Designing an antibody against a SAM-dependent methyltransferase

The target is a SAM-dependent methyltransferase TRM5/TYW2-type domain-containing protein from unclassified Candidatus Bathyarchaeota.

Target sequence: MQENVRLNRVYGKVIPILGDAKDVIEKRLCHVADRVLMPLPEKAFEYLPYALLTLKKAGGWIHYYDFEHAKKNENPIEKVKLKVAEKLGSLGTAFEIPYGSVVRTTGPNWYQIVLDIKTKF

Starting antibody Fv, numbered sequentially along each chain: VH: QVQLVQSGAEVKKPGASVKVSCKASGYTFSSDFIHWVRQAPGQRLEWMGWIILHLGLKRYSQKFQDRVTITRDTSTTTAYMELSSLRSEDTAVYYCALEQLKGFLRLLDIWGQGTMVTVSS VL: DIVMTQSPDSLAVSLGERATINCKSSQSLFQPFIKKNYLAWYQQKPGQPPNLLIYWASTRASGVPDRFSGSGSGTDFTLTISSLQAEDVAVYYCHQYYSILYTFGGGTKVEIK

This is the structural model for those sequences.
Amino acid sequence: MQENVRLNRVYGKVIPILGDAKDVIEKRLCHVADRVLMPLPEKAFEYLPYALLTLKKAGGWIHYYDFEHAKKNENPIEKVKLKVAEKLGSLGTAFEIPYGSVVRTTGPNWYQIVLDIKTKF
Amino acid sequence: QVQLVQSGAEVKKPGASVKVSCKASGYTFSSDFIHWVRQAPGQRLEWMGWIILHLGLKRYSQKFQDRVTITRDTSTTTAYMELSSLRSEDTAVYYCALEQLKGFLRLLDIWGQGTMVTVSS
Amino acid sequence: DIVMTQSPDSLAVSLGERATINCKSSQSLFQPFIKKNYLAWYQQKPGQPPNLLIYWASTRASGVPDRFSGSGSGTDFTLTISSLQAEDVAVYYCHQYYSILYTFGGGTKVEIK
């Protein structure tokens, strides 16, 4: 993809995870990336372990997209942060989440969220 | 070496609240978790909740979620646990513990000295 | 929550003899991506916080004597003290960290017969 090529030129080796990539990651893409893009919100949570495997052993960045429901008194960014932090913690990965934002609303009380996750191994 | 130093023993009346502090000395960064665990005399260890110091994200045990509040002060690397509406059965030693995250390894191996909270009329 | 069940509640063992403690979890503690069992054993002496003995079900923590060993997988785990010493009198707890919502076994008090 053009965007992947531009990201590689700016941010080192960038690997997008576009769905059915588990076998390819396990066999050919271990520890090769400085950044992992997870642009498919419906797959991102399932693929977090594979994003970690794809990053270089020193660590790197995961750009994580998800959908989240939030009531009027809830913060959808914080709900996604909590979900992701629990998963990364369960996997034993050191992380920071310096940025999170609403990309767009996707329906009544539904949001598309992006997180920038920095990992340290 | 990181050490966790807790505030001193407290005696409280039923219905009061208690706030226990846990200072992490020799530690200035973490996606790591501070856990709160209590132990009534002769009883098992009970997990109360955790907080991620640098993010402020937290989870509570279902048993305690209505009465416990876990907070932090990043400038002093201190976590706090406050338990409200105290009852005699809340008499226990309250521990904080640090779980460090290292390359898919998780170790809950650094414990505070414990804080005895006695609830009596 | 993952329920942790220890047996026995207490155990009296002669010095130099084997002590065996069992722990069962209400669900598998095997993490398929990491390929490890997220089960730890702690020793707790009176007036002290718990001290880590075993993690990943069978790996001894630093400084833990060879007489302590852990075994098991999935839902069934065992702590063995191959030759009980006087300093091993304590309460022993299993602990699951498969879920970040932690739970502990009920404990096993080990005494000298």

Every structure and outcome here comes from a computer prediction, and none from a binding experiment.

1. Does a mutant with K to S at position 102 and R to S at position 106, both in VH, bind less or more avidly than the starting design? Prediction: far less avidly. In the starting design, both CDR-H3 residues hold the end of a target helix. VH K102 hydrogen-bonds backbone to backbone with target G92, while VH R106 lies against target G89, S90 and G92 and bonds to the backbone of the first two. The mutant has no reliable placement. Serine keeps the backbone at 102 but lacks arginine's reach at 106, making the latter the likelier cause.

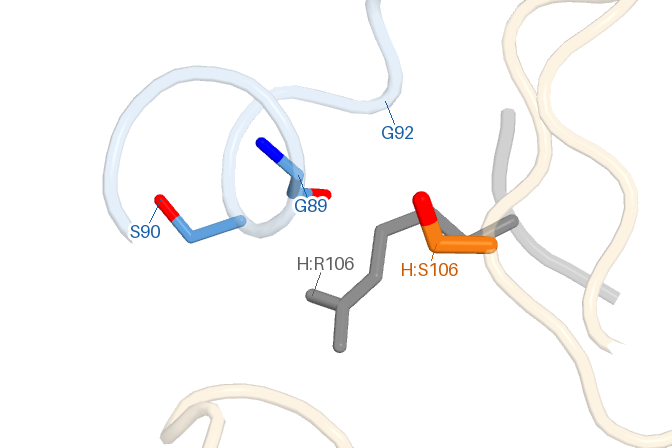
VH R to S at position 106, laid onto the earlier pose near target G89, S90 and G92, with the old side chain gray, the new one orange and the target blue. Only one of the repeated predictions is pictured each time, with dashes for its possible hydrogen bonds; the text goes by what most predictions agree on, which may be fewer bonds.

2. Do I to L at position 34 and I to Y at position 100, both in VL, favour or disfavour binding? Prediction: they favour it. In CDR-L1, VL I34 only grazes target L91, whereas leucine settles against it. In CDR-L3, VL I100 meets only target E86, whereas tyrosine also covers G89 and S90 and hydrogen-bonds to the G89 backbone. Glycine leaves a helix surface open, which plausibly suits a flat ring. VH L101 also gains contact with target G89, and VL Y38 bonds to the target S90 backbone. Both changes are kept in what becomes the best design so far.

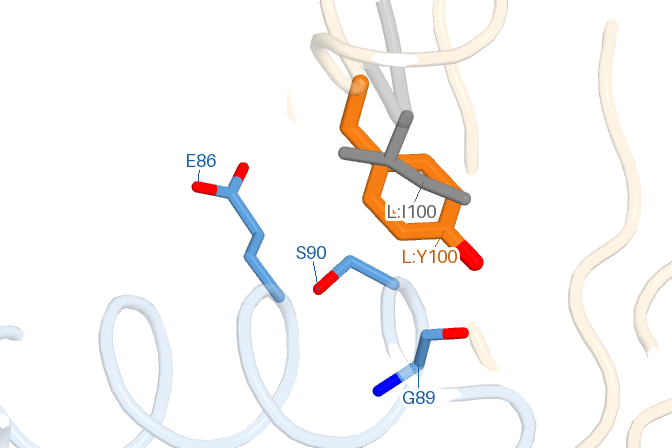
VL I to Y at position 100, with target E86, G89 and S90.

3. Would I regret ordering L to V at position 101 with R to S at position 106, both in VH? Prediction: probably; binding gets much worse. VH L101, in CDR-H3, spans target G89, G92, T93 and A94, from the helix through a loop to a strand. Shortening it along with VH R106 may leave too little to grip this corner, and no convincing complex emerges.

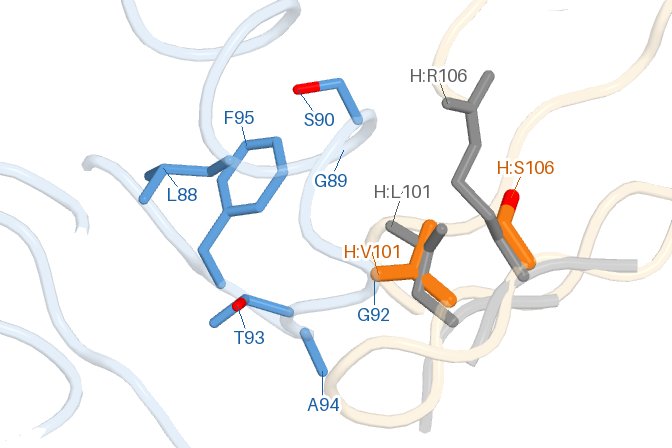
VH L to V at position 101 and R to S at position 106, laid onto the earlier pose near target G89, S90, G92 and A94.

4. How do F to Y at position 104 and R to S at position 106, both in VH, alter recognition? Prediction: it worsens sharply. VH F104, in CDR-H3, rests on target L52 and shares a backbone hydrogen bond with G92. The mutant's position is uncertain. An added hydroxyl may suit that greasy neighbour poorly, but losing the arginine could explain everything.

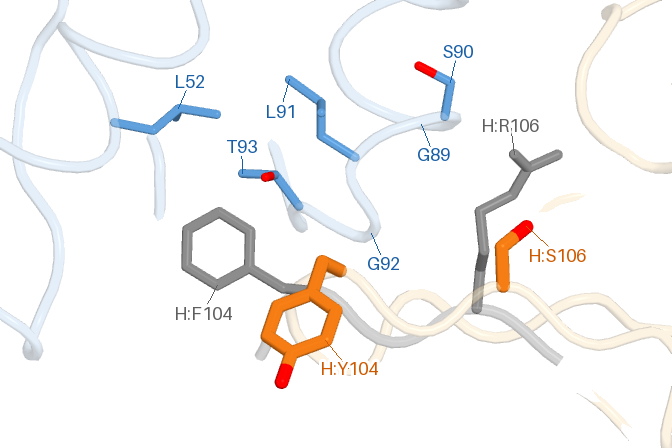
VH F to Y at position 104 and R to S at position 106, laid onto the earlier pose near target L52, G89, S90 and G92.

5. With L to V at position 101 and L to K at position 107, both in VH, is binding less or more avid than in the best design so far? Prediction: about equally avid. Valine keeps target G89, G92 and T93 but loses A94, while VH G103 gains a backbone hydrogen bond with target G92. Neither residue at VH 107 contacts the target steadily. Valine is tolerable here, which points to the lost arginine in mutant 3. Neither change is kept.

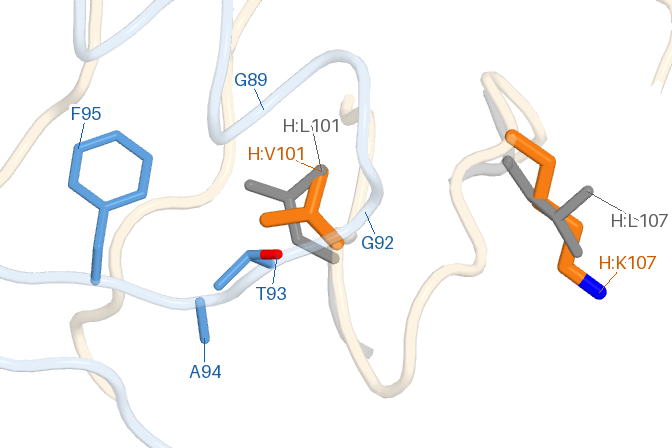
VH L to V at position 101 and L to K at position 107, with target G89, G92, T93 and A94.

6. Is binding favoured or disfavoured by F to H at position 104 and R to S at position 106, both in VH? Prediction: it is strongly disfavoured. No dependable pose remains. Histidine offers target L52 a smaller, more polar ring, but serine again cannot reach as far as arginine toward target G89 and S90, so the ring's own effect is unknown.

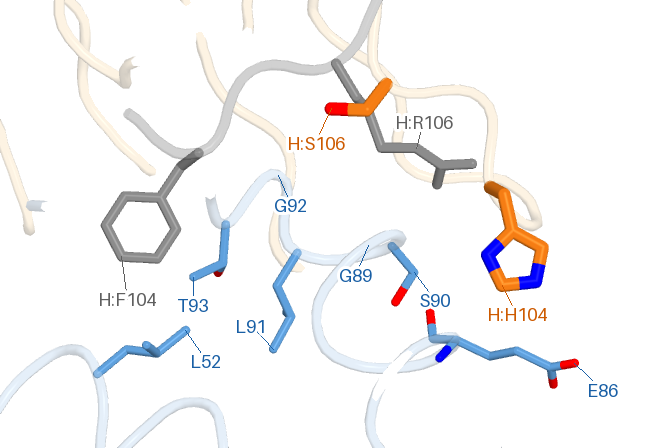
VH F to H at position 104 and R to S at position 106, with target L52, G89, S90 and G92.

7. Is L to I at position 108 of VH, with Y to I at position 100 of VL, an order I'd regret? Prediction: probably; binding gets worse. Neither residue at VH 108 has a lasting target contact. Isoleucine at VL 100 retains target E86 but gives up G89, S90 and the hydrogen bond. Although VH F29 gains contact with target A94, the result suggests that tyrosine's broader coverage matters.

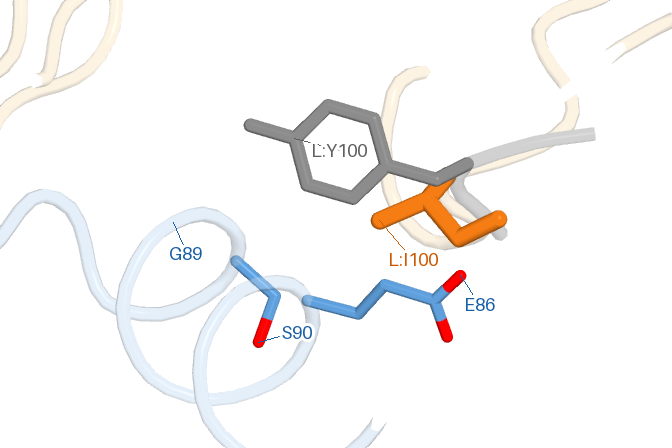
VL Y to I at position 100, with target E86, G89 and S90.

8. What happens to recognition with R to T at position 106 of VH and L to V at position 34 of VL? Prediction: it deteriorates greatly. The antibody cannot be placed with confidence. Threonine, like serine, is probably too short to replace arginine's bonds to target G89 and S90, and valine may also fall short of target L91.

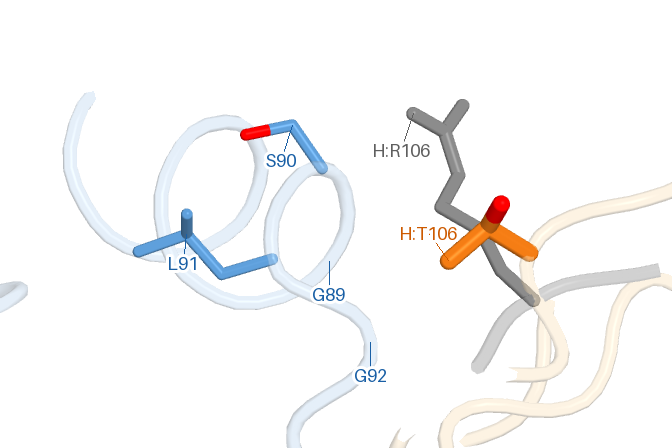
VH R to T at position 106, laid onto the earlier pose near target G89, S90 and G92.

9. Can you tell me whether L to I at position 57 with F to L at position 104, both in VH, gives less or more avid binding? Prediction: much less avid. VH L57, in CDR-H2, leans on target K81, and VH F104 on target L52. Both replacements stay hydrophobic and VH R106 remains, yet no clear pose forms. Shape may matter at either site.

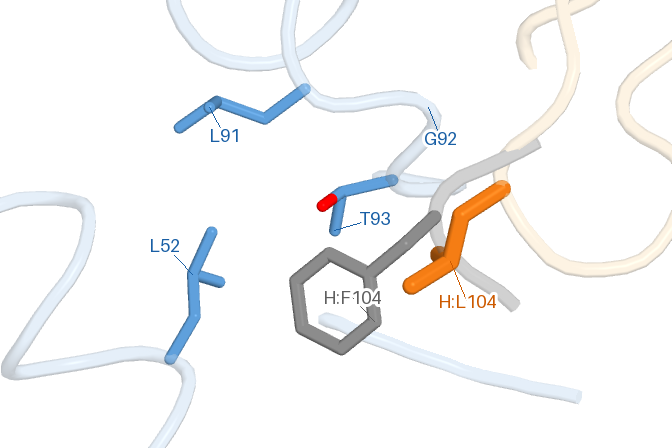
VH F to L at position 104, laid onto the earlier pose near target L52 and G92.

10. Do S to I at position 31 of VH and Y to H at position 100 of VL help or hinder binding? Prediction: they hinder it severely. VH S31, in CDR-H1, touches target F95 and hydrogen-bonds to its backbone. Isoleucine is bulkier and has no hydroxyl to offer that strand, while histidine may cover target E86, G89 and S90 less well than tyrosine. Either could explain the unresolved pose.

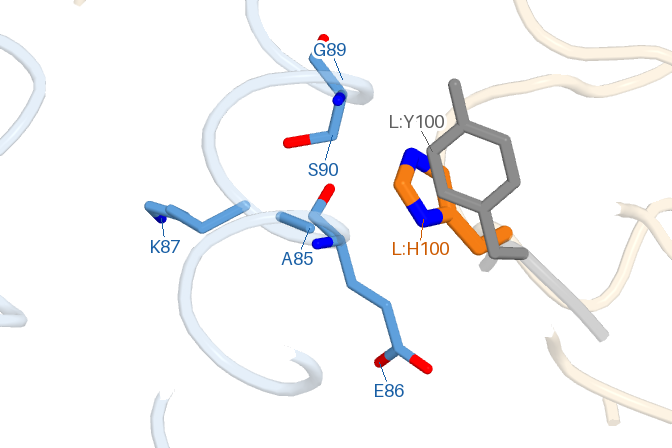
VL Y to H at position 100, with target E86, G89 and S90.

11. Would ordering H to F at position 54 with R to N at position 106, both in VH, be cause for regret? Prediction: probably; binding is far weaker. VH H54, in CDR-H2, only brushes target E96, so the arginine is the stronger suspect for the loss of a credible pose. Asparagine can donate hydrogen bonds, but lacks arginine's length and charge.

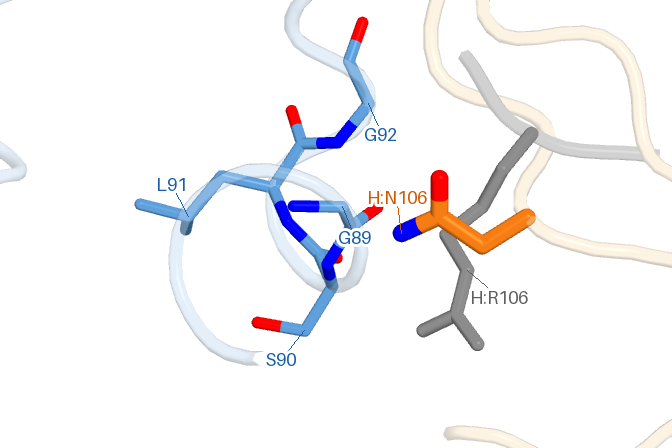
VH R to N at position 106, laid onto the earlier pose near target G89, S90 and G92.

12. How is recognition altered by L to K at position 105 of VH and Q to D at position 31 of VL? Prediction: it improves. VH L105, in CDR-H3, skims target G92, and lysine skims both L91 and G92. VL 31, in CDR-L1, only grazes target L91 before and after. Meanwhile, VH R106 loses contact with target G92, and VL Y100 loses its hydrogen bond to target G89. These contacts do not explain the gain, though charged residues may suit such peripheral positions. Both changes are kept, making this the best design so far.

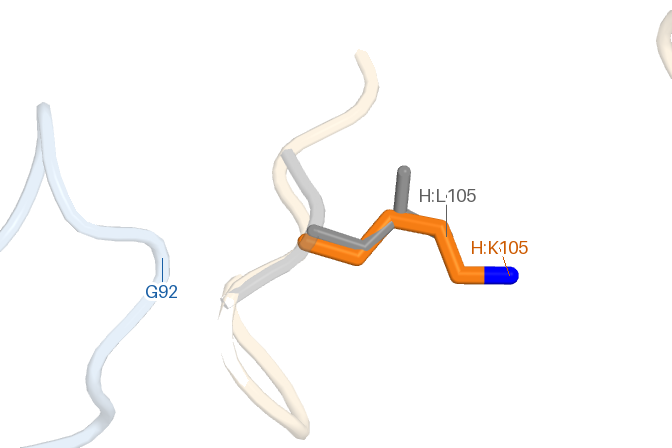
VH L to K at position 105, with target G92.

13. Is a mutant with E to Q at position 99 and L to V at position 101, both in VH, a less or more avid binder? Prediction: far less avid, with no settled pose. VH L101 now touches target G89, G92, T93 and F95, while VH E99 has no consistent target contact. Since valine is tolerated in mutant 5, the glutamate may support the shape of CDR-H3, although valine could also cost more in this newer design.

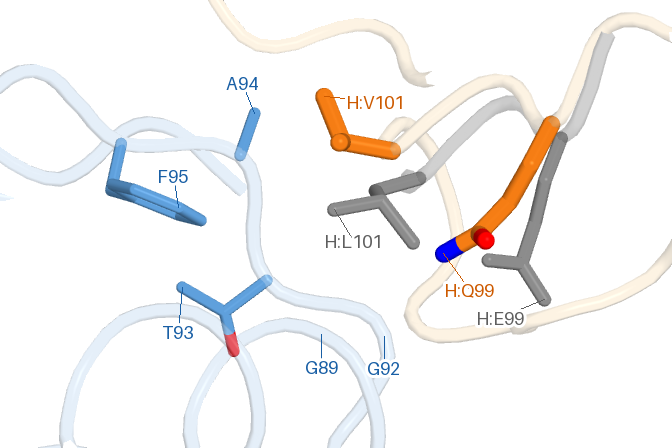
VH E to Q at position 99 and L to V at position 101, laid onto the earlier pose near target G89, G92, T93 and F95.

14. In the best design so far, do L to V at position 101 and R to S at position 106, both in VH, favour or disfavour binding? Prediction: they disfavour it heavily. As in mutant 3, the placement is unreliable. The peripheral charges added since then apparently cannot make up for arginine's hold on target G89 and S90.

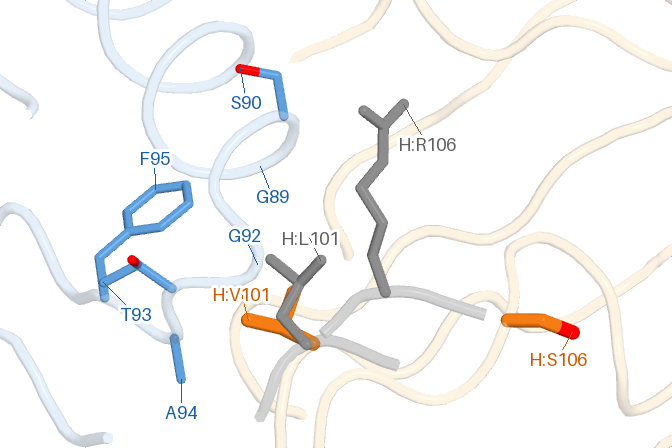
VH L to V at position 101 and R to S at position 106, laid onto the earlier pose near target G89, S90, G92 and F95.

15. Might I regret ordering R to H at position 59 with F to M at position 104, both in VH? Prediction: probably; binding drops steeply. VH R59, in CDR-H2, forms a salt bridge with target E86, which a shorter, mostly neutral histidine is unlikely to preserve. VH F104 now meets target L52 and F121, where flexible methionine may fit less snugly. No firm pose results, and the two effects cannot be separated.

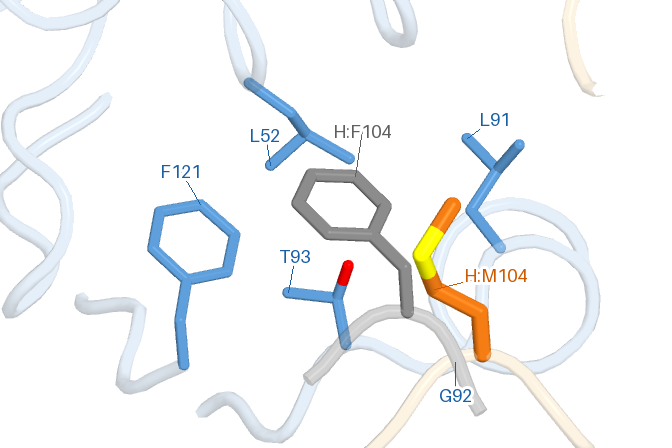
VH F to M at position 104, laid onto the earlier pose near target L52, G92 and F121.

16. What do F to T at position 33 and L to Q at position 101, both in VH, do to recognition? Prediction: it worsens greatly. VH F33, in CDR-H1, covers target G89, and VH L101 stretches from there to target F95. A small threonine and a polar glutamine probably weaken this hydrophobic cover, and the antibody finds no definite position.

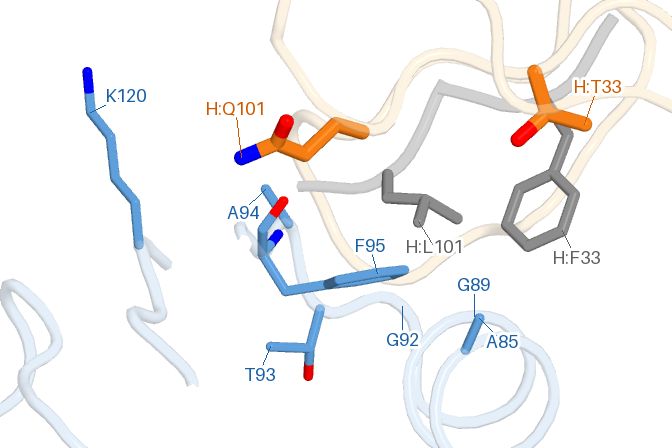
VH F to T at position 33 and L to Q at position 101, laid onto the earlier pose near target G89, G92, T93 and F95.

The best design overall is mutant 12, carrying L to K at position 105 of VH and, in VL, Q to D at position 31, I to L at position 34 and I to Y at position 100. It is predicted to bind far better than the start, with moderate confidence in its interface.

Final sequence: VH: QVQLVQSGAEVKKPGASVKVSCKASGYTFSSDFIHWVRQAPGQRLEWMGWIILHLGLKRYSQKFQDRVTITRDTSTTTAYMELSSLRSEDTAVYYCALEQLKGFKRLLDIWGQGTMVTVSS VL: DIVMTQSPDSLAVSLGERATINCKSSQSLFDPFLKKNYLAWYQQKPGQPPNLLIYWASTRASGVPDRFSGSGSGTDFTLTISSLQAEDVAVYYCHQYYSYLYTFGGGTKVEIK

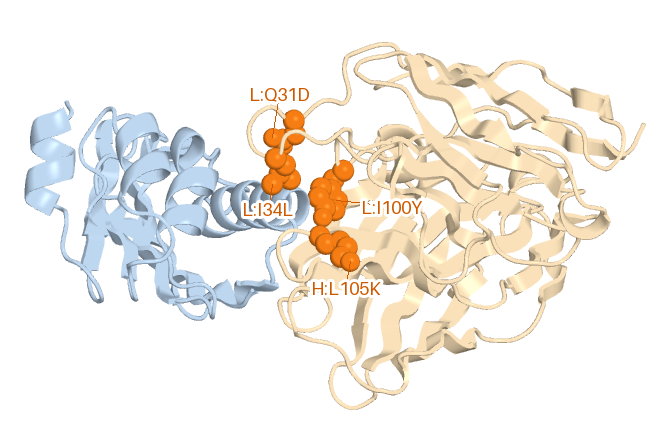
The final complex, with the target pale blue, the antibody pale orange and the side chains that differ from the start as orange spheres.

What, then, does this target want? The predictions favour a binder that wraps the helix end and loop from target E86 to T93, bonding to the backbone there. The clearest preference is for long, positively charged arginine at VH 106. Tyrosine at VL 100 covers target E86, G89 and S90, and seems useful even without its hydrogen bond. VL Y38 bonds to target S90, and the backbones of VH K102 and F104 bond to target G92.

Around this centre, the predictions favour hydrophobic cover: VH F33 and L101 over target G89, VH F104 against target L52 and F121, VL L34 against target L91, and VL F33 against target P49, Y50 and L53. Polar partners complete the interface, with VH R59 and W50 at target E86 and small VH S31 at the target F95 backbone. Charged residues fit at peripheral VH 105 and VL 31.

Because every mutant carries paired changes, individual preferences remain inferences. The predictions argue most strongly against short polar residues at VH 106. They also counsel caution about replacing VH F104 or VL Y100, removing the charge at VH 59 or 99, or adding bulk at VH 31.